# Side-chain replacements in a minibinder against the Disks large guanylate kinase-like domain

The binder covers a broad, highly charged surface on the guanylate kinase-like domain of Disks large homolog 1 from Caenorhabditis elegans. This surface comprises an exposed strand edge with neighbouring aromatic side chains, together with helices and loops bearing acidic and basic patches.

Target sequence: VRPVIILGALKDRINDELVNRDPSKFSSCVPHTSRPPREGEVNGRDYYFVNKHNMEEDVKNNLFIEAGQFQNNLYGTSIQSVRDVANQGRHCILDVSGNAIRRLQSNANIQPISIFIKPSSAQQILELDSQLATNRQDDRAMSGEEAQAQYSRCHRIEQTFGDLFTQEISNVHSANDVLSKVYSIIS

Starting minibinder, 65 residues: MSPVLRVDLLRIGRVVVRVAVSREEIVVEINGRPHSITREGTITTPATEEEAAIILRAHRRLRDE

Computed backbone of the complex, before any changes:
């Protein structure tokens, strides 16, 4: 089952909607870390807790989509964690850059379903965000500054990654229209 | 320090963070406190574990852009 990458505007709202509405179909994956587990953390739920040197070698061997470092410990999303979600018959929701598409293709022979959401204006982004917040009864409102940032990001993403998207969603009039199109592309 | 190439606002979980991207690093401001992560993904400033999670998620979205 192909992982899903939402790019452009409203990605956080759409990712939340997919995972919360259909957890049997969509899931995030379990990240890896080289730090030891803290009390209450469960291997395979919170993180895959692994040896630092082994993880460093796996990063060098392109077995990770992305990795970072904090306090001499590694944190990352492995290709195998994405495959584990796919093997459960669920779409892995990846919150990553457009460049992750290239890494999945070249390093893992995985073709993600990549969906670029490009509303026509910052005002439209505000309206769609408000409707999506109402669907989840979420009172965290998007500011005009945030909407403008998302609109500007859409232009950068289009310029940088326009050849990589599975589908582009534009010409939308409501949150339900956006969600319907997203589900149609994924199915 | 290299010039800032762009600024952005990112929603990560329950917070909105301001970011400034340069050739060598990304500065992520969380609740008014700046934090730095290299373009390669190493956090170079003090942070709590919760802040580190936010910084790493921001980096993941911005890597190689």

Structures and binding effects alike come from a predictive model and its assessment of the interface, not from measurement. Each candidate is made from, and compared with, the best design so far, called the template. Replacements always refer to the binder.

## 1. R11K, G41T and E65T

With R11K, G41T and E65T, computed binding goes down sharply. In the template, binder R11 on the first strand forms a salt bridge with target E146. In the binder's loops, G41 pairs its backbone with that of target Q69, and E65 rests against target S97 and F161. The candidate cannot be placed reliably on the target, so its contacts are unknown. Threonine may distort the backbone pairing that glycine allows, but no replacement is tested alone. The starting design remains the template.

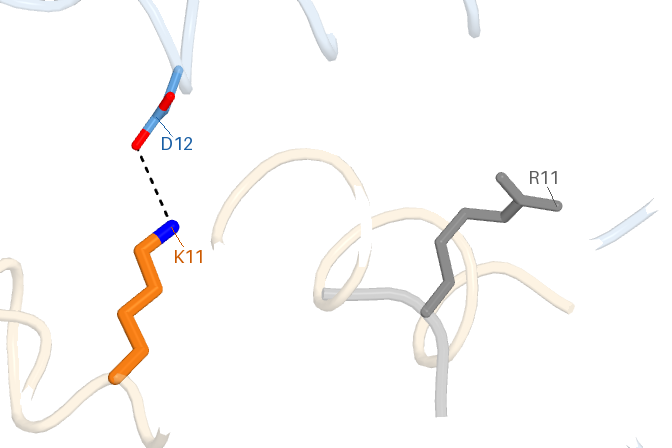
R11K near target D12, with the old binder laid onto the new pose, the old side chain in gray, the new one in orange and the target residue in blue. Each close-up shows one of several predicted models, with close polar atoms joined by dashes; only those that persist from model to model count as bonds in the text.

## 2. R11Y and E49D

The pair R11Y and E49D leaves computed binding about the same. Binder Y11 lies against target R140, giving up the arginine's salt bridge but also its proximity to a like charge. On the binder helix, E49 bridges target R35 and R38, whereas the shorter aspartate reaches only R38. Losses and gains may balance, and neither replacement is kept.

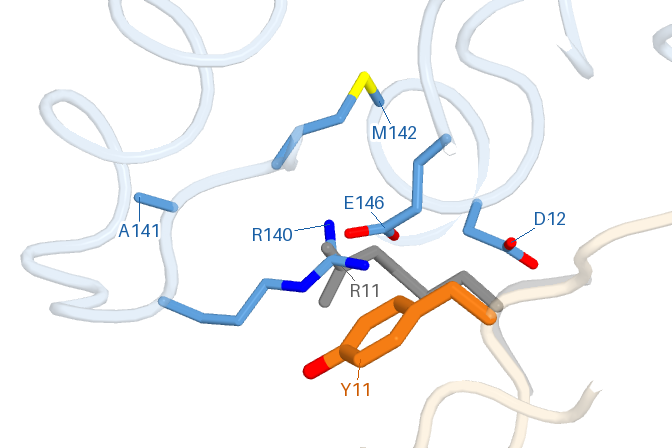
R11Y among target D12, R140, A141, M142 and E146.

## 3. D8V, R60N and R61S

The candidate carrying D8V, R60N and R61S is inferior by the score. Valine on the first strand still touches target R153 but cannot form the aspartate's salt bridges to R153 and R156. On the helix, binder N60 stays against target E66 and loses a backbone hydrogen bond to S97. Binder S61 only grazes the surface, where arginine pairs with target D12 and D95. The missing charge pairs plausibly explain the decline, and the template stands.

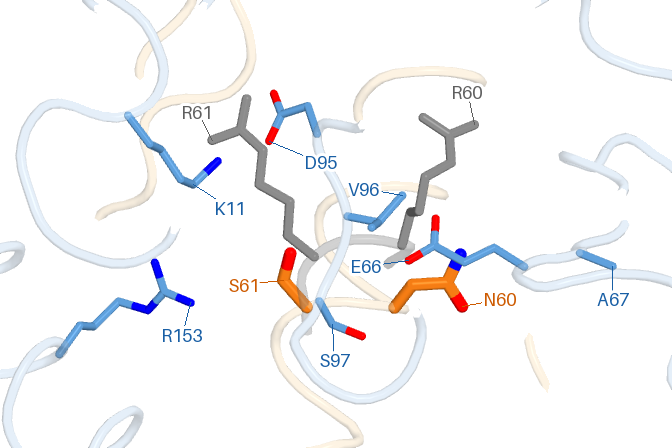
R60N and R61S with target K11, E66, D95, V96, S97 and R153.

## 4. E65L

Computed binding goes up slightly with E65L. The binder's terminal glutamate touches target S97 and F161, while leucine settles against target R153, R156, I157 and F161. Isoleucine, phenylalanine and the aliphatic stems of the arginines offer a nonpolar surface that probably suits leucine. This candidate becomes the template.

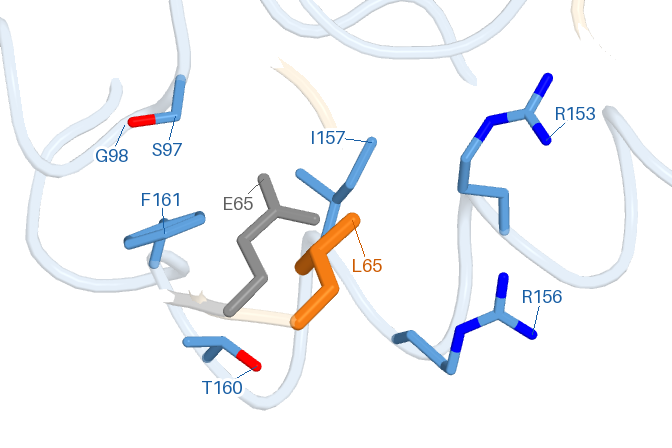
E65L beside target S97, R153, R156, I157 and F161.

## 5. M1G and L56F

Together, M1G and L56F give a design that is superior by the score. Binder position 1 makes no lasting contact in either form. On the helix, L56 covers target G68 and Y75, and phenylalanine extends that coverage to Q69 and F70. A flat ring fits well over glycine and among aromatic neighbours, although its effect is not separated from that of M1G. Both replacements are carried forward.

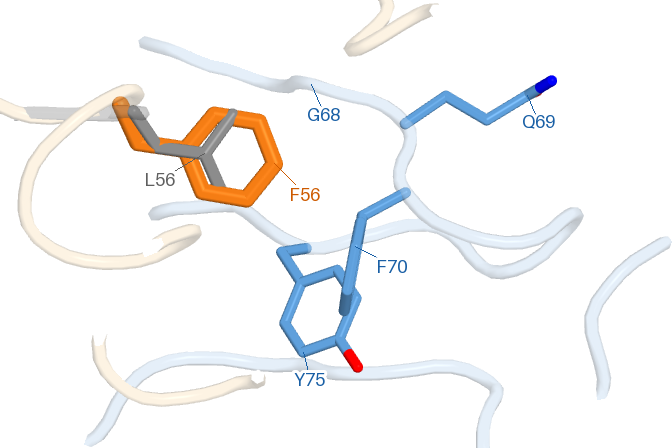
L56F with target G68, Q69, F70 and Y75.

## 6. D8E and L65D

Introducing D8E and L65D makes no appreciable difference to the score. Binder E8 preserves the salt bridges to target R153 and R156. Binder D65 leaves the patch around target I157 and F161 and instead makes a backbone hydrogen bond to target R103. The leucine's packing thus appears dispensable in this combination. The template retains D8 and L65.

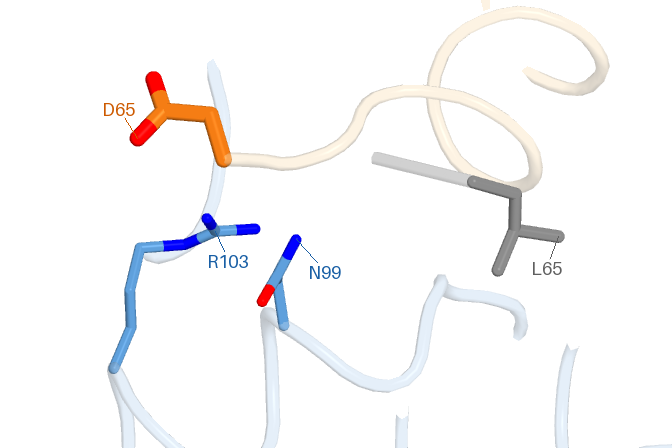
L65D near target N99 and R103, with the old binder laid onto the new pose.

## 7. R6H

R6H scores level with the template. Binder R6, on the first strand, lies against target R156 despite their shared positive charge, and histidine scarcely reaches it. Reduced repulsion may offset reduced packing. The replacement is not adopted.

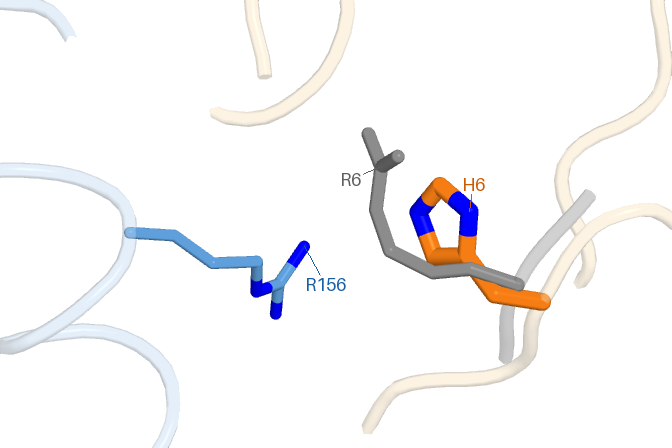
R6H next to target R156.

## 8. L9I, T42I and F56L

Computed binding holds steady with L9I, T42I and F56L. Binder I9 adds target A149 to the leucine's contacts with E145 and E146, and binder I42 leans on target Q69 as threonine does. Returning to L56 gives up the ring's contacts with target Q69 and F70. Either the other replacements compensate, or the ring matters less than candidate 5 suggests. The template keeps F56 and is otherwise unchanged too.

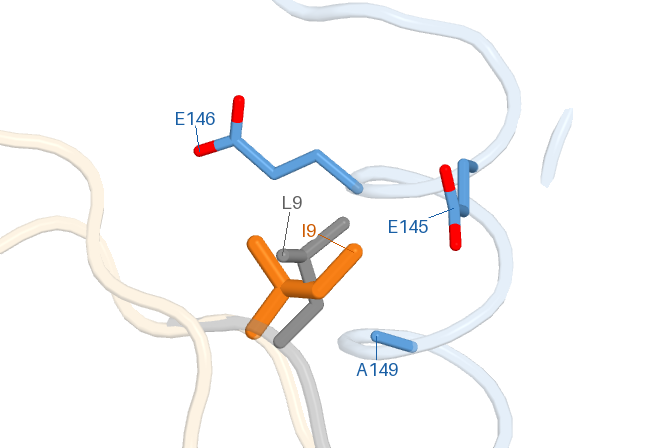
L9I with target E145, E146 and A149.

## 9. L9I

On its own, L9I is equivalent to the template by the score. Isoleucine again reaches target A149 and preserves the backbone hydrogen bond to target R153, while neighbouring binder D8 loses its salt bridge to target R156. The added packing brings no net benefit, so L9 stays.

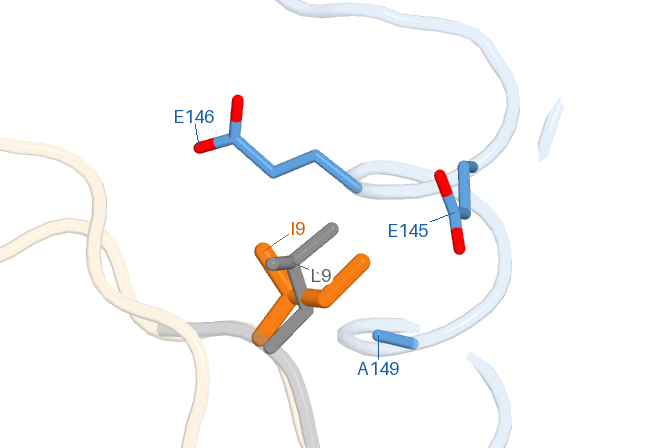
The single replacement L9I facing target E145, E146 and A149.

## 10. L9Y, R11H and R61N

The combination of L9Y, R11H and R61N leaves computed binding essentially unchanged. Binder Y9 hydrogen-bonds to target E145, which loses its salt bridge with binder R18. Binder H11 exchanges the salt bridge to target E146 for hydrogen bonds and packing around target R13 and R140. Binder N61 replaces the salt bridges to target D12 and D95 with hydrogen bonds to target K11, D95 and the V96 backbone. Neutral polar groups seem able to stand in for charges here, but none is carried forward.

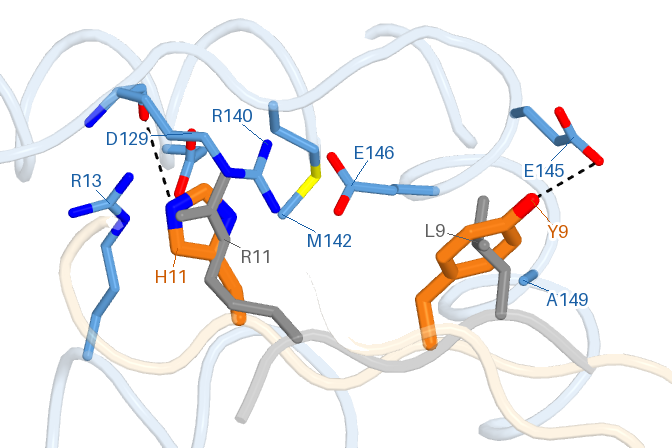
R11H and L9Y among target R13, R140, M142, E145, E146 and A149.

## 11. L9T and E49D

A candidate with L9T and E49D is neither superior nor inferior by the score. Threonine hydrogen-bonds to target E145, where leucine only packs, and binder R18 again loses its bridge to that residue. Binder D49 holds target R38 but lacks the glutamate's links to target R35 and Y75. As in candidate 2, the shorter acid is tolerated. The template is retained.

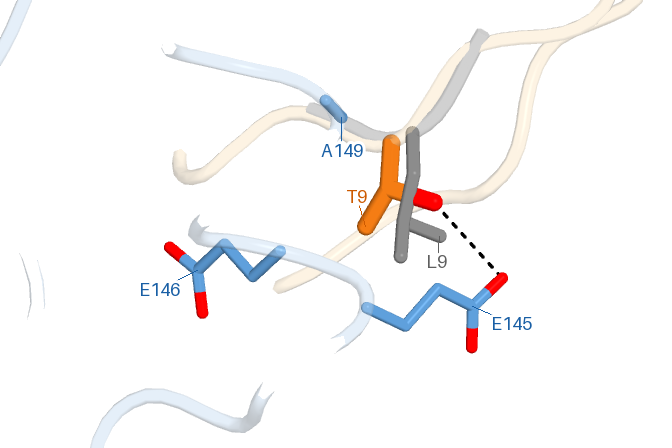
L9T alongside target E145, E146 and A149.

## 12. V7T, R61E and R63K

With V7T, R61E and R63K, the design is slightly superior by the score. Binder position 7 has no persistent target contact before or after. The charge reversal at binder position 61 turns an unfavourable approach to target K11 into a salt bridge, but forfeits the bridges to target D12 and D95 and puts an acid near D95. In the binder's tail, K63 loses the arginine's bridge to target E66 and stays near target R103. These mixed changes do not clearly explain the gain. All three replacements enter the template.

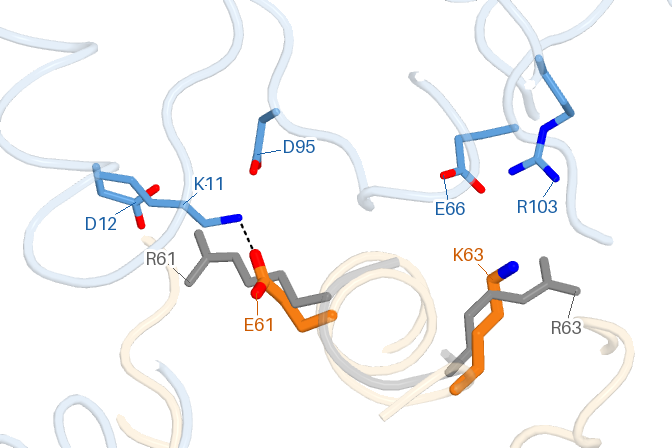
R61E and R63K with target K11, D12, E66, D95 and R103.

## 13. L9R, L10Y and E61Y

L9R, L10Y and E61Y send computed binding steeply down. Binder R9 still lies on target E145 and E146, without forming a salt bridge, and binder Y10 still lies on target R153. Binder Y61 trades the bridge to target K11 for packing and a hydrogen bond to target D95. Meanwhile, binder R11 loses its hydrogen bonds to the backbone of target R140 and A141. Adjacent bulky residues may shift the first strand, but the contacts do not account for so large a drop. The candidate is set aside.

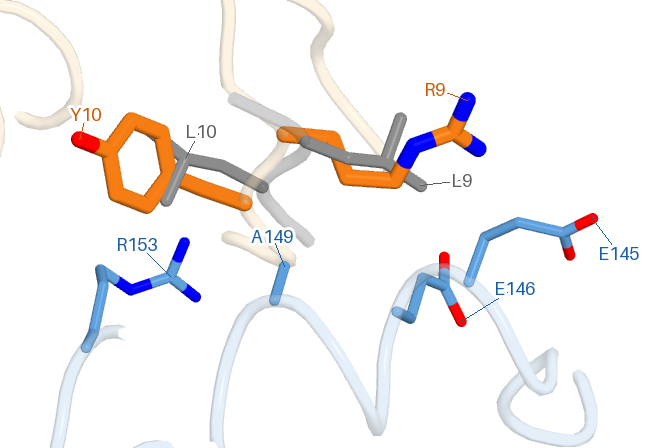
L9R and L10Y against target E145, E146, A149 and R153.

## 14. R14N

The score is largely indifferent to R14N. In a binder loop, arginine lies against target D138 and pairs with its charge, whereas asparagine hydrogen-bonds to the same residue. A neutral donor appears to suffice, and the template keeps R14.

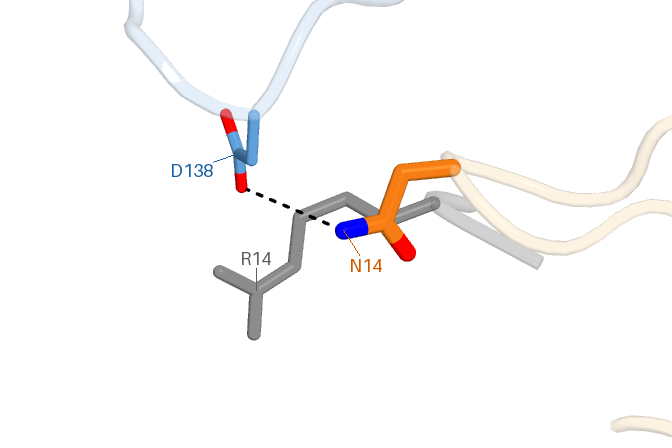
R14N beside target D138.

## 15. R11W

After R11W, computed binding stays about where it was. Tryptophan rests on target R140 and E146, without the arginine's salt bridge or its hydrogen bonds to the target backbone. It also removes a positive charge from the vicinity of target R13 and R140, which may compensate. The template is unchanged.

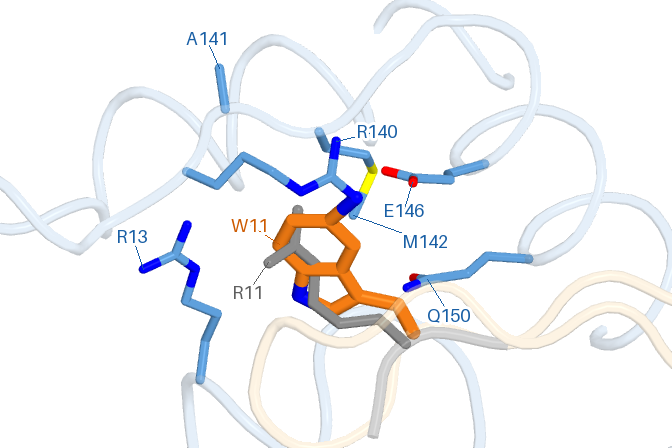
R11W surrounded by target R13, R140, A141, M142, E146 and Q150.

## The final design and what the target favors

Candidate 12 is the best design overall and is far superior to the start by the score. It carries M1G, V7T, L56F, R61E, R63K and E65L, and its interface is predicted with confidence.

Final sequence: GSPVLRTDLLRIGRVVVRVAVSREEIVVEINGRPHSITREGTITTPATEEEAAIIFRAHRELKDL

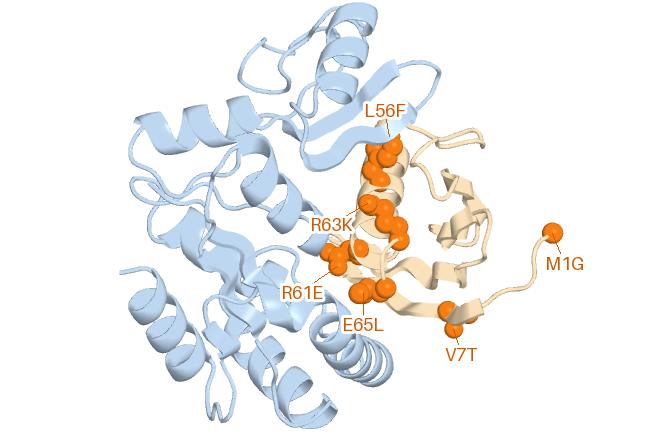
The final complex, with the target in pale blue, the binder in pale orange and side chains that differ from the start as orange spheres.

The predictions favor a binder that pairs its backbone with target Q69 through G41 and I43 and covers the adjacent aromatic patch with a hydrophobic residue at position 56. Phenylalanine covers more than leucine, though its advantage is not isolated. At binder position 65, leucine against target I157 and F161 is modestly preferred to glutamate.

Complementary charges surround this packing. Binder acids at positions 8 and 49 meet target R153 and the R35/R38 pair, respectively, with either acid length tolerated. Binder R18 meets target E145, and binder R57 and R60 engage target D95. Binder position 61 faces mixed charges, and glutamate, arginine and asparagine all appear in designs that hold or raise the score. Binder positions 6, 9, 11 and 14 accept some variation without predicted gain.

The predictions disfavor three combinations, whose members are not tested singly: removing the charges at binder positions 8, 60 and 61 together, placing bulky residues at 9 and 10 alongside tyrosine at 61, and introducing G41T with R11K and E65T.